Tuning a minibinder against a Magnetospirillum DUF1842 protein

The starting design is an 82-residue minibinder that lays a strand and a helix against its target, a DUF1842 domain-containing protein from Magnetospirillum. All structures and binding changes here are computed predictions, unconfirmed by measurement.

Target: MPGGCVLSMQLVVDTVHKTASGIATVTQATNPPLDVRMPVSGPVITMTVMPNNTHFRMDLQSQSGMVGRNLSVMAVVGEDWQSGVANVHLFTDTAQGTISFTTPIKTAPAIGQVAAE

Starting binder: DLELERAKMIIETIRELLEIAKETYKKDPDAIVLFLSPNLGIPFAFDEDDPGAYNRIMPAKEAIKLLERVLKKKEEEEKLLN

This is the structural model for those sequences.
Amino acid sequence: MPGGCVLSMQLVVDTVHKTASGIATVTQATNPPLDVRMPVSGPVITMTVMPNNTHFRMDLQSQSGMVGRNLSVMAVVGEDWQSGVANVHLFTDTAQGTISFTTPIKTAPAIGQVAAE
Amino acid sequence: DLELERAKMIIETIRELLEIAKETYKKDPDAIVLFLSPNLGIPFAFDEDDPGAYNRIMPAKEAIKLLERVLKKKEEEEKLLN
Repeated sequence: MPGGCVLSMQLVVDTVHKTASGIATVTQATNPPLDVRMPVSGPVITMTVMPNNTHFRMDLQSQSGMVGRNLSVMAVVGEDWQSGVANVHLFTDTAQGTISFTTPIKTAPAIGQVAAE
Repeated sequence: DLELERAKMIIETIRELLEIAKETYKKDPDAIVLFLSPNLGIPFAFDEDDPGAYNRIMPAKEAIKLLERVLKKKEEEEKLLN
């Protein structure tokens, strides 16, 4: 298992204004390990591809400047919001530098709900 | 202590998400919350996984109630780790 990158996100979508805001986390089991958690936000764009394929594109950007990190996520999810793919670009000022990857995404249990049980 | 640091990270994430959800709900009563990840609050590594392909789309009003309850519970658990 080479140190694959993992993306997780918890997003709030404003369906009237077509924006998404939330928290994105990128991890990688490298030496040293990568573990970046950043707020992100950006527009939600409805894309319709014939014959009946509506998808949502989210272009998310971090607002952080505290540690010289910048995270960009372009996600395309299906019309049910439950699955899709994301392109991730993470810029760091560490030895790992700029990290880019593409990953499938899908919905996950609510925060703490499984652990609370 | 990894357990304490993980608990603090989860709490901070819930607080930030609550703030976003409450502010968004004021502007958009139909706002929704998406939980997109194999791994909430754990920074590691199941590529596609899995354990629960649960539908985690909910109205922001309901997500706020859930997150407030979970936050209180997680804060109590953090106190026990100290």

The binder's Ile32, Leu34 and Leu36 pair backbones with target Val13, Leu11 and Met9, while its Phe35 and Ser37 pair with target Ala108 and Lys106. Its first helix covers target Val12 and Ile23, with Glu16 forming a salt bridge to target Arg37. This design is the first lead, and every mutation is made in the binder.

True or false: Asn55 to Asp with Ile57 to Pro would boost predicted affinity.

Result: False; predicted affinity goes down. Ile57 rested on target Trp81, but proline finds no steady partner, and Asp55 only brushes target Gln82, where asparagine packed. The binder also shifts. Losing the hydrophobic contact with tryptophan may be the cost.

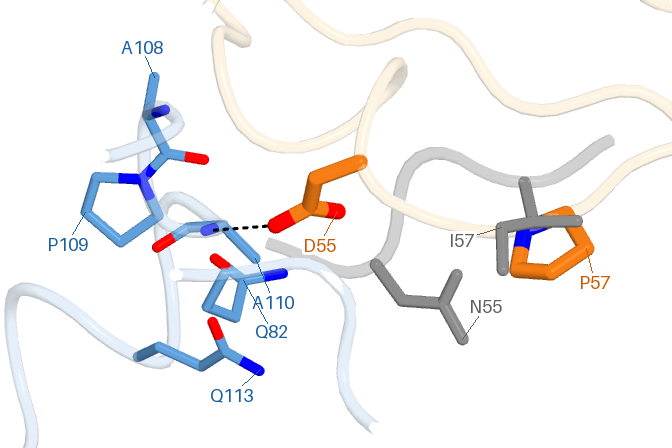
Asn55 to Asp and Ile57 to Pro near target Gln82 and Gln113, with old side chains gray, new ones orange and target residues blue. Each close-up shows one of several predicted models, with close polar atoms joined by dashes; some don't hold up in repeat predictions, and the text doesn't count them.

Is the mutant with Ala21 to Asn and Phe35 to Pro predicted to bind more strongly?

Result: No, it appears to bind far more weakly, with no reliable placement on the target. Phe35 lay against target Gln10 and Ile111. Proline lacks both its aromatic ring and a backbone NH, so it probably disrupts the strand, though Asn21 may contribute.

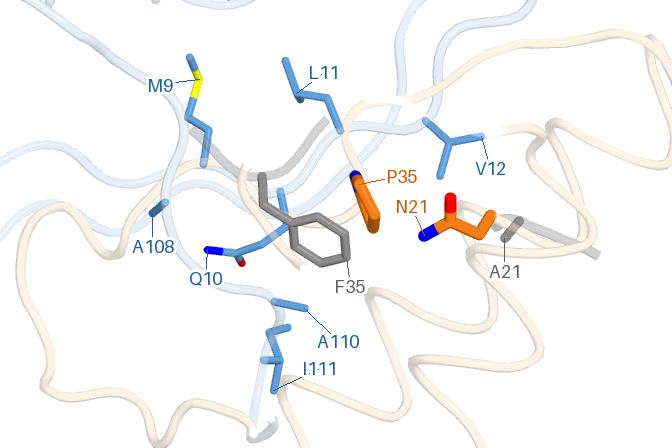
Phe35 to Pro and Ala21 to Asn near target Gln10, Val12 and Ile111.

Consider Pro38 to Asn with Asp50 to Pro. Does this raise, lower or preserve predicted binding?

Result: It raises it greatly, and this mutant becomes the current lead. Pro38 hardly reached the target. In a shifted pose, Asn38 pairs backbones with target Leu7, hydrogen-bonds to target Cys5 and Thr103, and packs against target Val6. Pro50 makes no lasting contact, so extending the strand pairing is the likelier explanation.

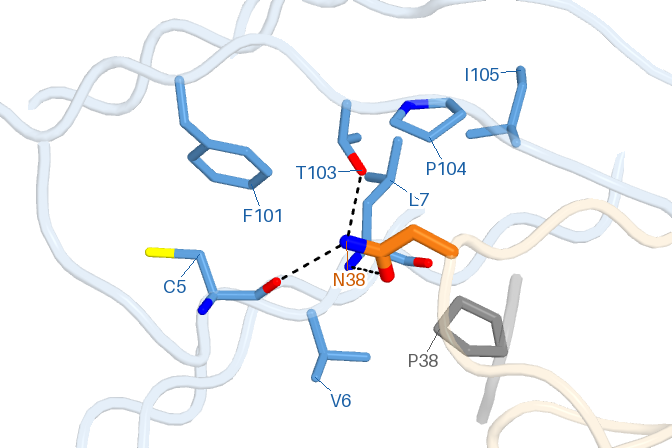
Pro38 to Asn near target Cys5, Val6, Leu7 and Thr103.

Is the mutant with Thr24 to Glu, Lys27 to Phe and Arg56 to Lys a stronger predicted binder than the current lead?

Result: No, far weaker, and its position is uncertain. Thr24 sat against target Val12 and Asp14, where glutamate could bring like charges together. The other replaced residues only grazed the target, but their effects cannot be separated.

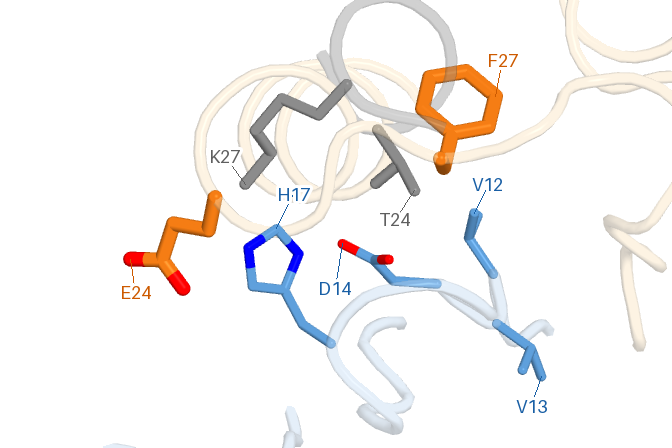
Thr24 to Glu and Lys27 to Phe near target Val12, Asp14 and His17.

True or false: Asp28 to Asn with Ser37 to Thr would boost predicted affinity.

Result: False; predicted affinity stays about level. Asn28 replaces a like-charge encounter with target Asp14 by a hydrogen bond, but gives up bonds to the backbone of target Thr15 and Val16, perhaps an even trade. Thr37 keeps serine's bonds to target Leu7 and Lys106.

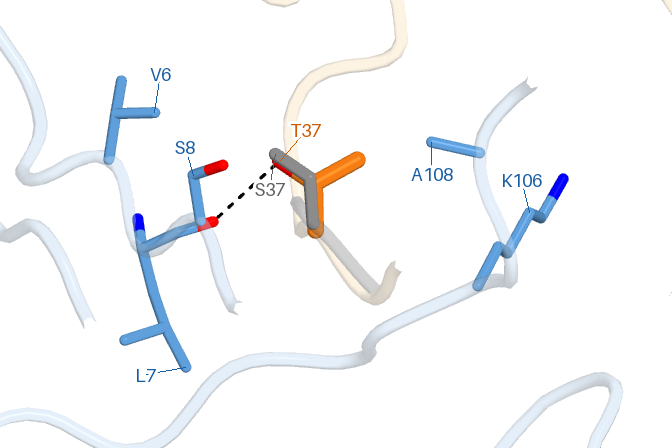
Ser37 to Thr near target Leu7, Ser8 and Lys106.

Is the mutant with Glu12 to Phe, Ala21 to Leu and Asp30 to Asn predicted to bind more strongly?

Result: No, it appears to bind far more weakly, with no dependable binding position. The original residues only skimmed target Arg37, Val12 and Thr15, respectively, so their contacts explain little. Both mutants that enlarge Ala21 fare badly, hinting at limited room there.

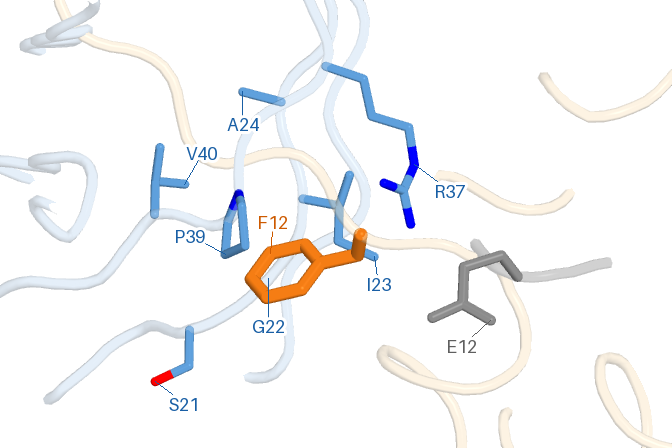
Glu12 to Phe near target Ile23 and Arg37.

Consider Leu17 to Arg with Asp30 to Ser. Does this raise, lower or preserve predicted binding?

Result: It lowers it sharply. Arg17 still meets target Gln10, and Ser30 gains a hydrogen bond to target Thr15, but the binder's Thr13 and Leu34 lose target Ile23 and Met58, respectively. A charge may be poorly accommodated where leucine sat.

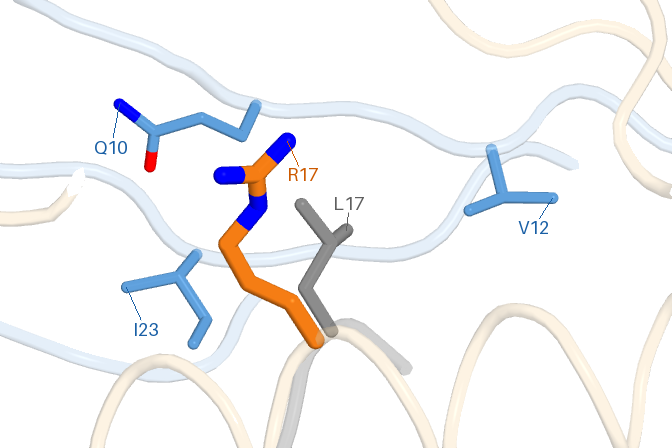
Leu17 to Arg near target Gln10, Val12 and Ile23.

Is the mutant with Leu36 to Tyr, Asn38 to Met and Tyr54 to Leu a stronger predicted binder than the current lead?

Result: No, far weaker. The strand slips two residues along: Tyr36 pairs with target Leu11 instead of Met9, and Met38 with target Met9 instead of Leu7. Asparagine's hydrogen bonds disappear, while position 54 stays peripheral. Tyrosine reaches target Trp81, but may be too large for leucine's original seat.

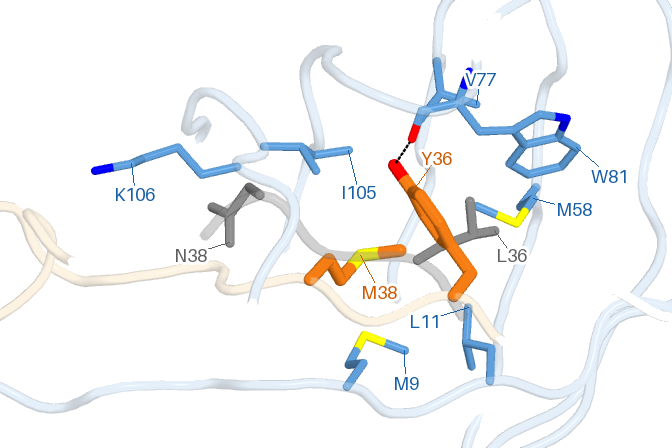
Leu36 to Tyr and Asn38 to Met near target Met9, Leu11 and Trp81.

True or false: Leu17 to Ile with Met58 to Val would boost predicted affinity.

Result: False; predicted affinity is about unchanged. Ile17 keeps target Gln10 and adds target Gly22 and Ile23, while position 58 remains out of steady contact. A similar hydrophobic side chain seems acceptable at 17.

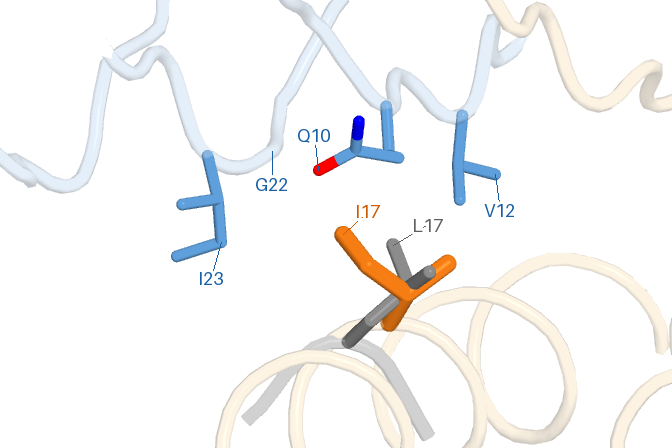
Leu17 to Ile near target Gln10, Gly22 and Ile23.

Is the mutant with Asp28 to Asn, Pro50 to Tyr and Asn55 to Asp predicted to bind more strongly?

Result: Yes, it appears to bind more strongly, and it becomes the current lead. Asn28 again hydrogen-bonds to target Asp14, and the binder's Asp30 and Ala45 gain contacts with target Thr15 and Ala115, respectively. Tyr50 has no steady partner, and Asp55 only grazes the target. Relieving repulsion may help, but Asn28 brought no gain alongside Thr37, so no single mutation earns the credit.

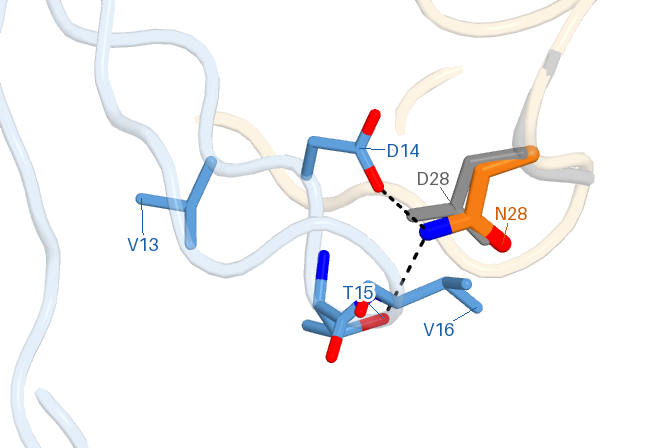
Asp28 to Asn near target Asp14, Thr15 and Val16.

Consider Leu34 to Ala, Asn38 to Met and Leu67 to Glu. Do they raise, lower or preserve predicted binding?

Result: They lower it greatly. Ala34 keeps target Trp81 but loses target Val13 and Met58. Met38 retains backbone pairing with target Leu7, yet loses the hydrogen bonds to target Cys5 and Thr103. Either loss could matter, while position 67 remains at the fringe.

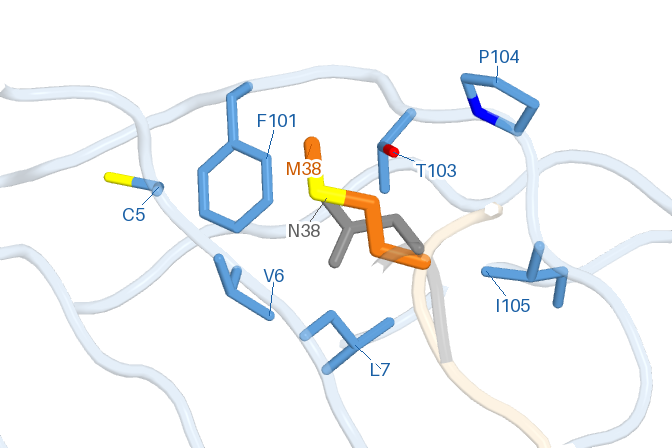
Asn38 to Met near target Cys5, Leu7 and Thr103.

Is the mutant with Thr13 to Ala, Val33 to Ile and Ser37 to Thr a stronger predicted binder than the current lead?

Result: No, far weaker, and the pose moves. Thr13 hydrogen-bonded to target Arg37 and packed against target Ile23 and Ile111; alanine merely rests on that arginine. Ile33 gains target Val12, and Thr37 keeps serine's bonds. Losing Thr13 is a plausible cause, though untested alone.

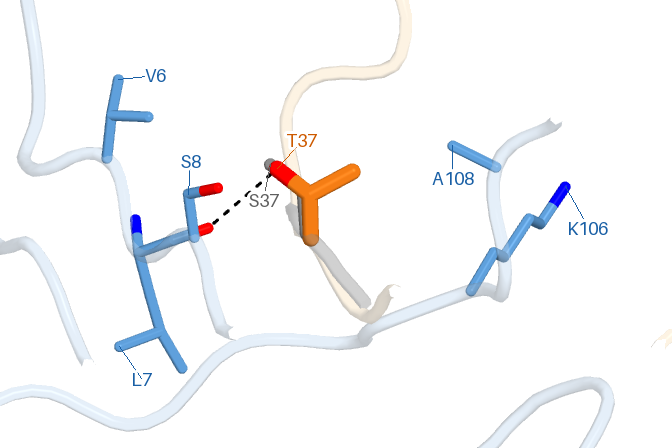
Ser37 to Thr near target Leu7, Ser8 and Lys106.

True or false: Leu34 to Phe, Ser37 to Thr and Pro43 to Phe would boost predicted affinity.

Result: False; predicted affinity falls steeply, and no convincing pose emerges. Leu34 fitted against target Val13, Met58 and Trp81, and Pro43 made a backbone bond with target Ala115. Since Thr37 was tolerated earlier, crowding by either phenylalanine seems more likely.

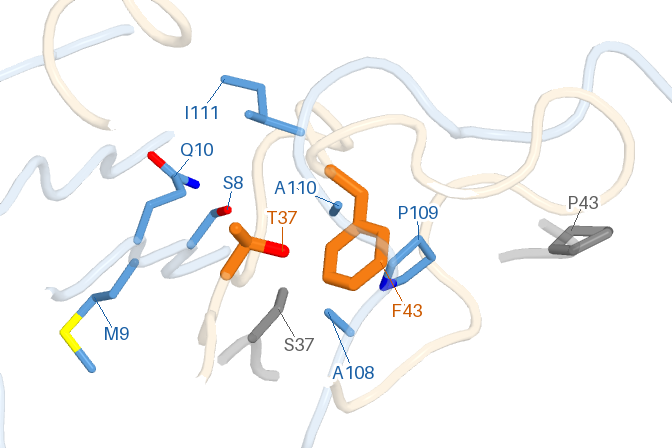
Ser37 to Thr and Pro43 to Phe near target Ser8, Gln10 and Ala108.

Is the mutant with Leu34 to Val, Leu36 to Trp and Ile42 to Leu predicted to bind more strongly?

Result: No, it appears to bind far more weakly. The strand slips again, pairing Val34 with target Val13 and Trp36 with target Leu11, while Leu42 makes only glancing contact. Tryptophan touches a broad hydrophobic patch, but the binder's first helix loses target Ile111. As with tyrosine, a large ring at 36 may force the slip.

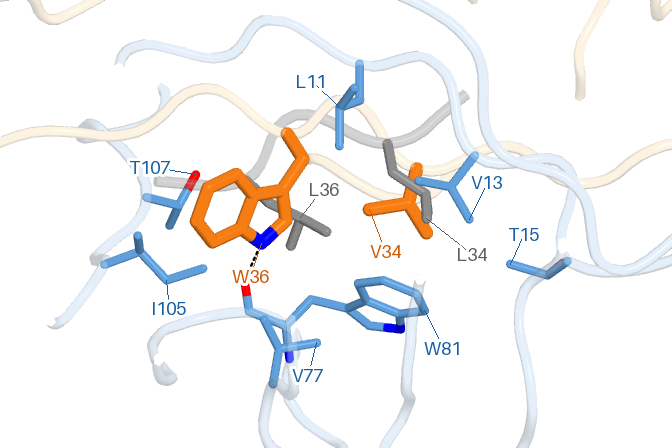
Leu36 to Trp and Leu34 to Val near target Leu11, Val13 and Trp81.

Consider Val33 to Ile with Pro51 to Gly. Does this raise, lower or preserve predicted binding?

Result: It lowers it. Ile33 packs against target Val12, which valine only brushed, but the binder's Thr13 and Ile14 lose target Ile111. Position 51 has no steady contact either way. Added bulk may nudge the helix, or glycine may loosen its loop.

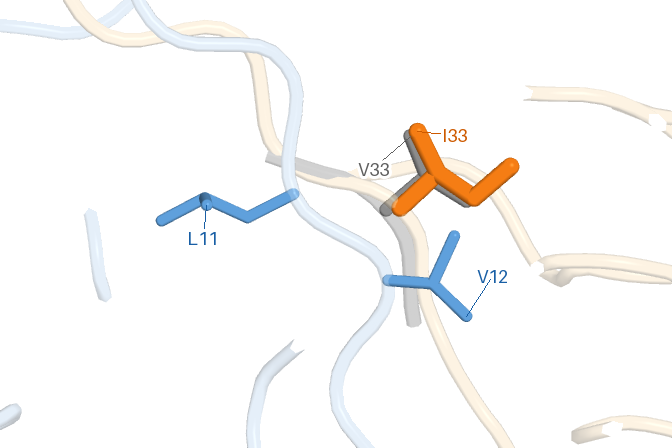
Val33 to Ile near target Leu11 and Val12.

Is the mutant with Ala31 to Tyr and Leu67 to Phe a stronger predicted binder than the current lead?

Result: No, far weaker. Tyr31 only grazes the target around Val13, and Phe67 loses leucine's faint contact with target Ile111. The binder shifts, its first helix leaves that isoleucine, and Asn28 loses its bond to target Thr15. The rings may disturb the fit indirectly.

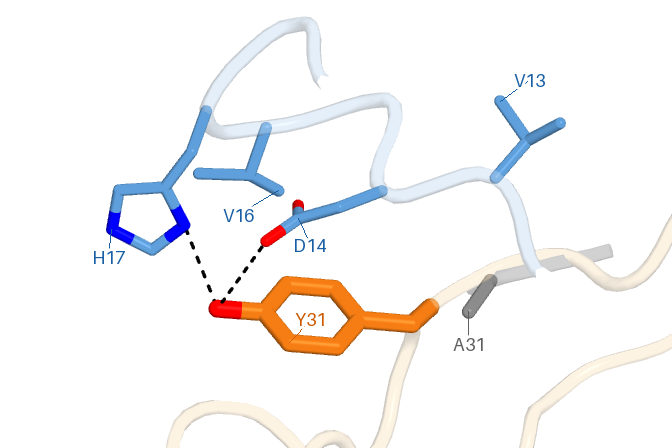
Ala31 to Tyr near target Val13, Asp14 and Val16.

The best design overall is the current lead, carrying Asp28 to Asn, Pro38 to Asn, Asp50 to Tyr and Asn55 to Asp. It is predicted to bind far better than the start, with a confidently modelled interface.

Final binder: DLELERAKMIIETIRELLEIAKETYKKNPDAIVLFLSNNLGIPFAFDEDYPGAYDRIMPAKEAIKLLERVLKKKEEEEKLLN

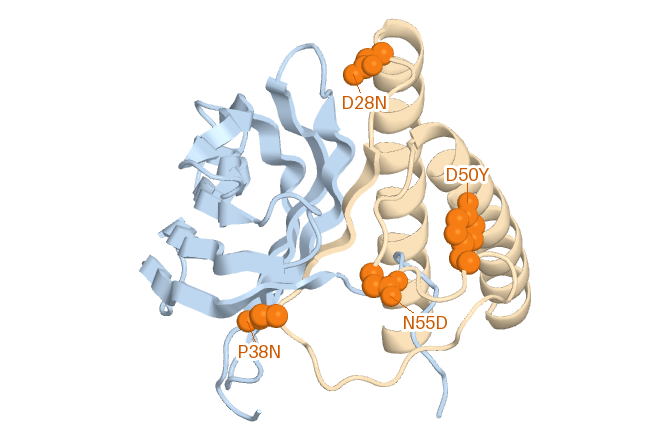
The final complex, with the target pale blue, the binder pale orange and side chains that differ from the start as orange spheres.

The predictions favor a binder strand that pairs with the target from Leu7 to Val13 on one side and with Lys106 and Ala108 on the other. Along it they favor hydrophobic Ile32, Leu34 and Leu36, aromatic Phe35, serine or threonine at 37, and Asn38 for its hydrogen bonds. On the first helix, the favored design keeps Thr13 and Glu16 beside target Arg37 and Thr13 and Ile14 against target Ile111, with leucine or isoleucine suiting position 17. Neutral Asn28 is compatible with target Asp14.

Because mutations came in groups, the cautions are inferences. The predictions disfavor proline within the strand, resizing Leu34, large rings at 36, methionine at 38, extra bulk at 21 or 33, arginine at 17 and glutamate at 24. Added contacts seem to offer little when they pull the strand out of register or the helix away from target Ile111.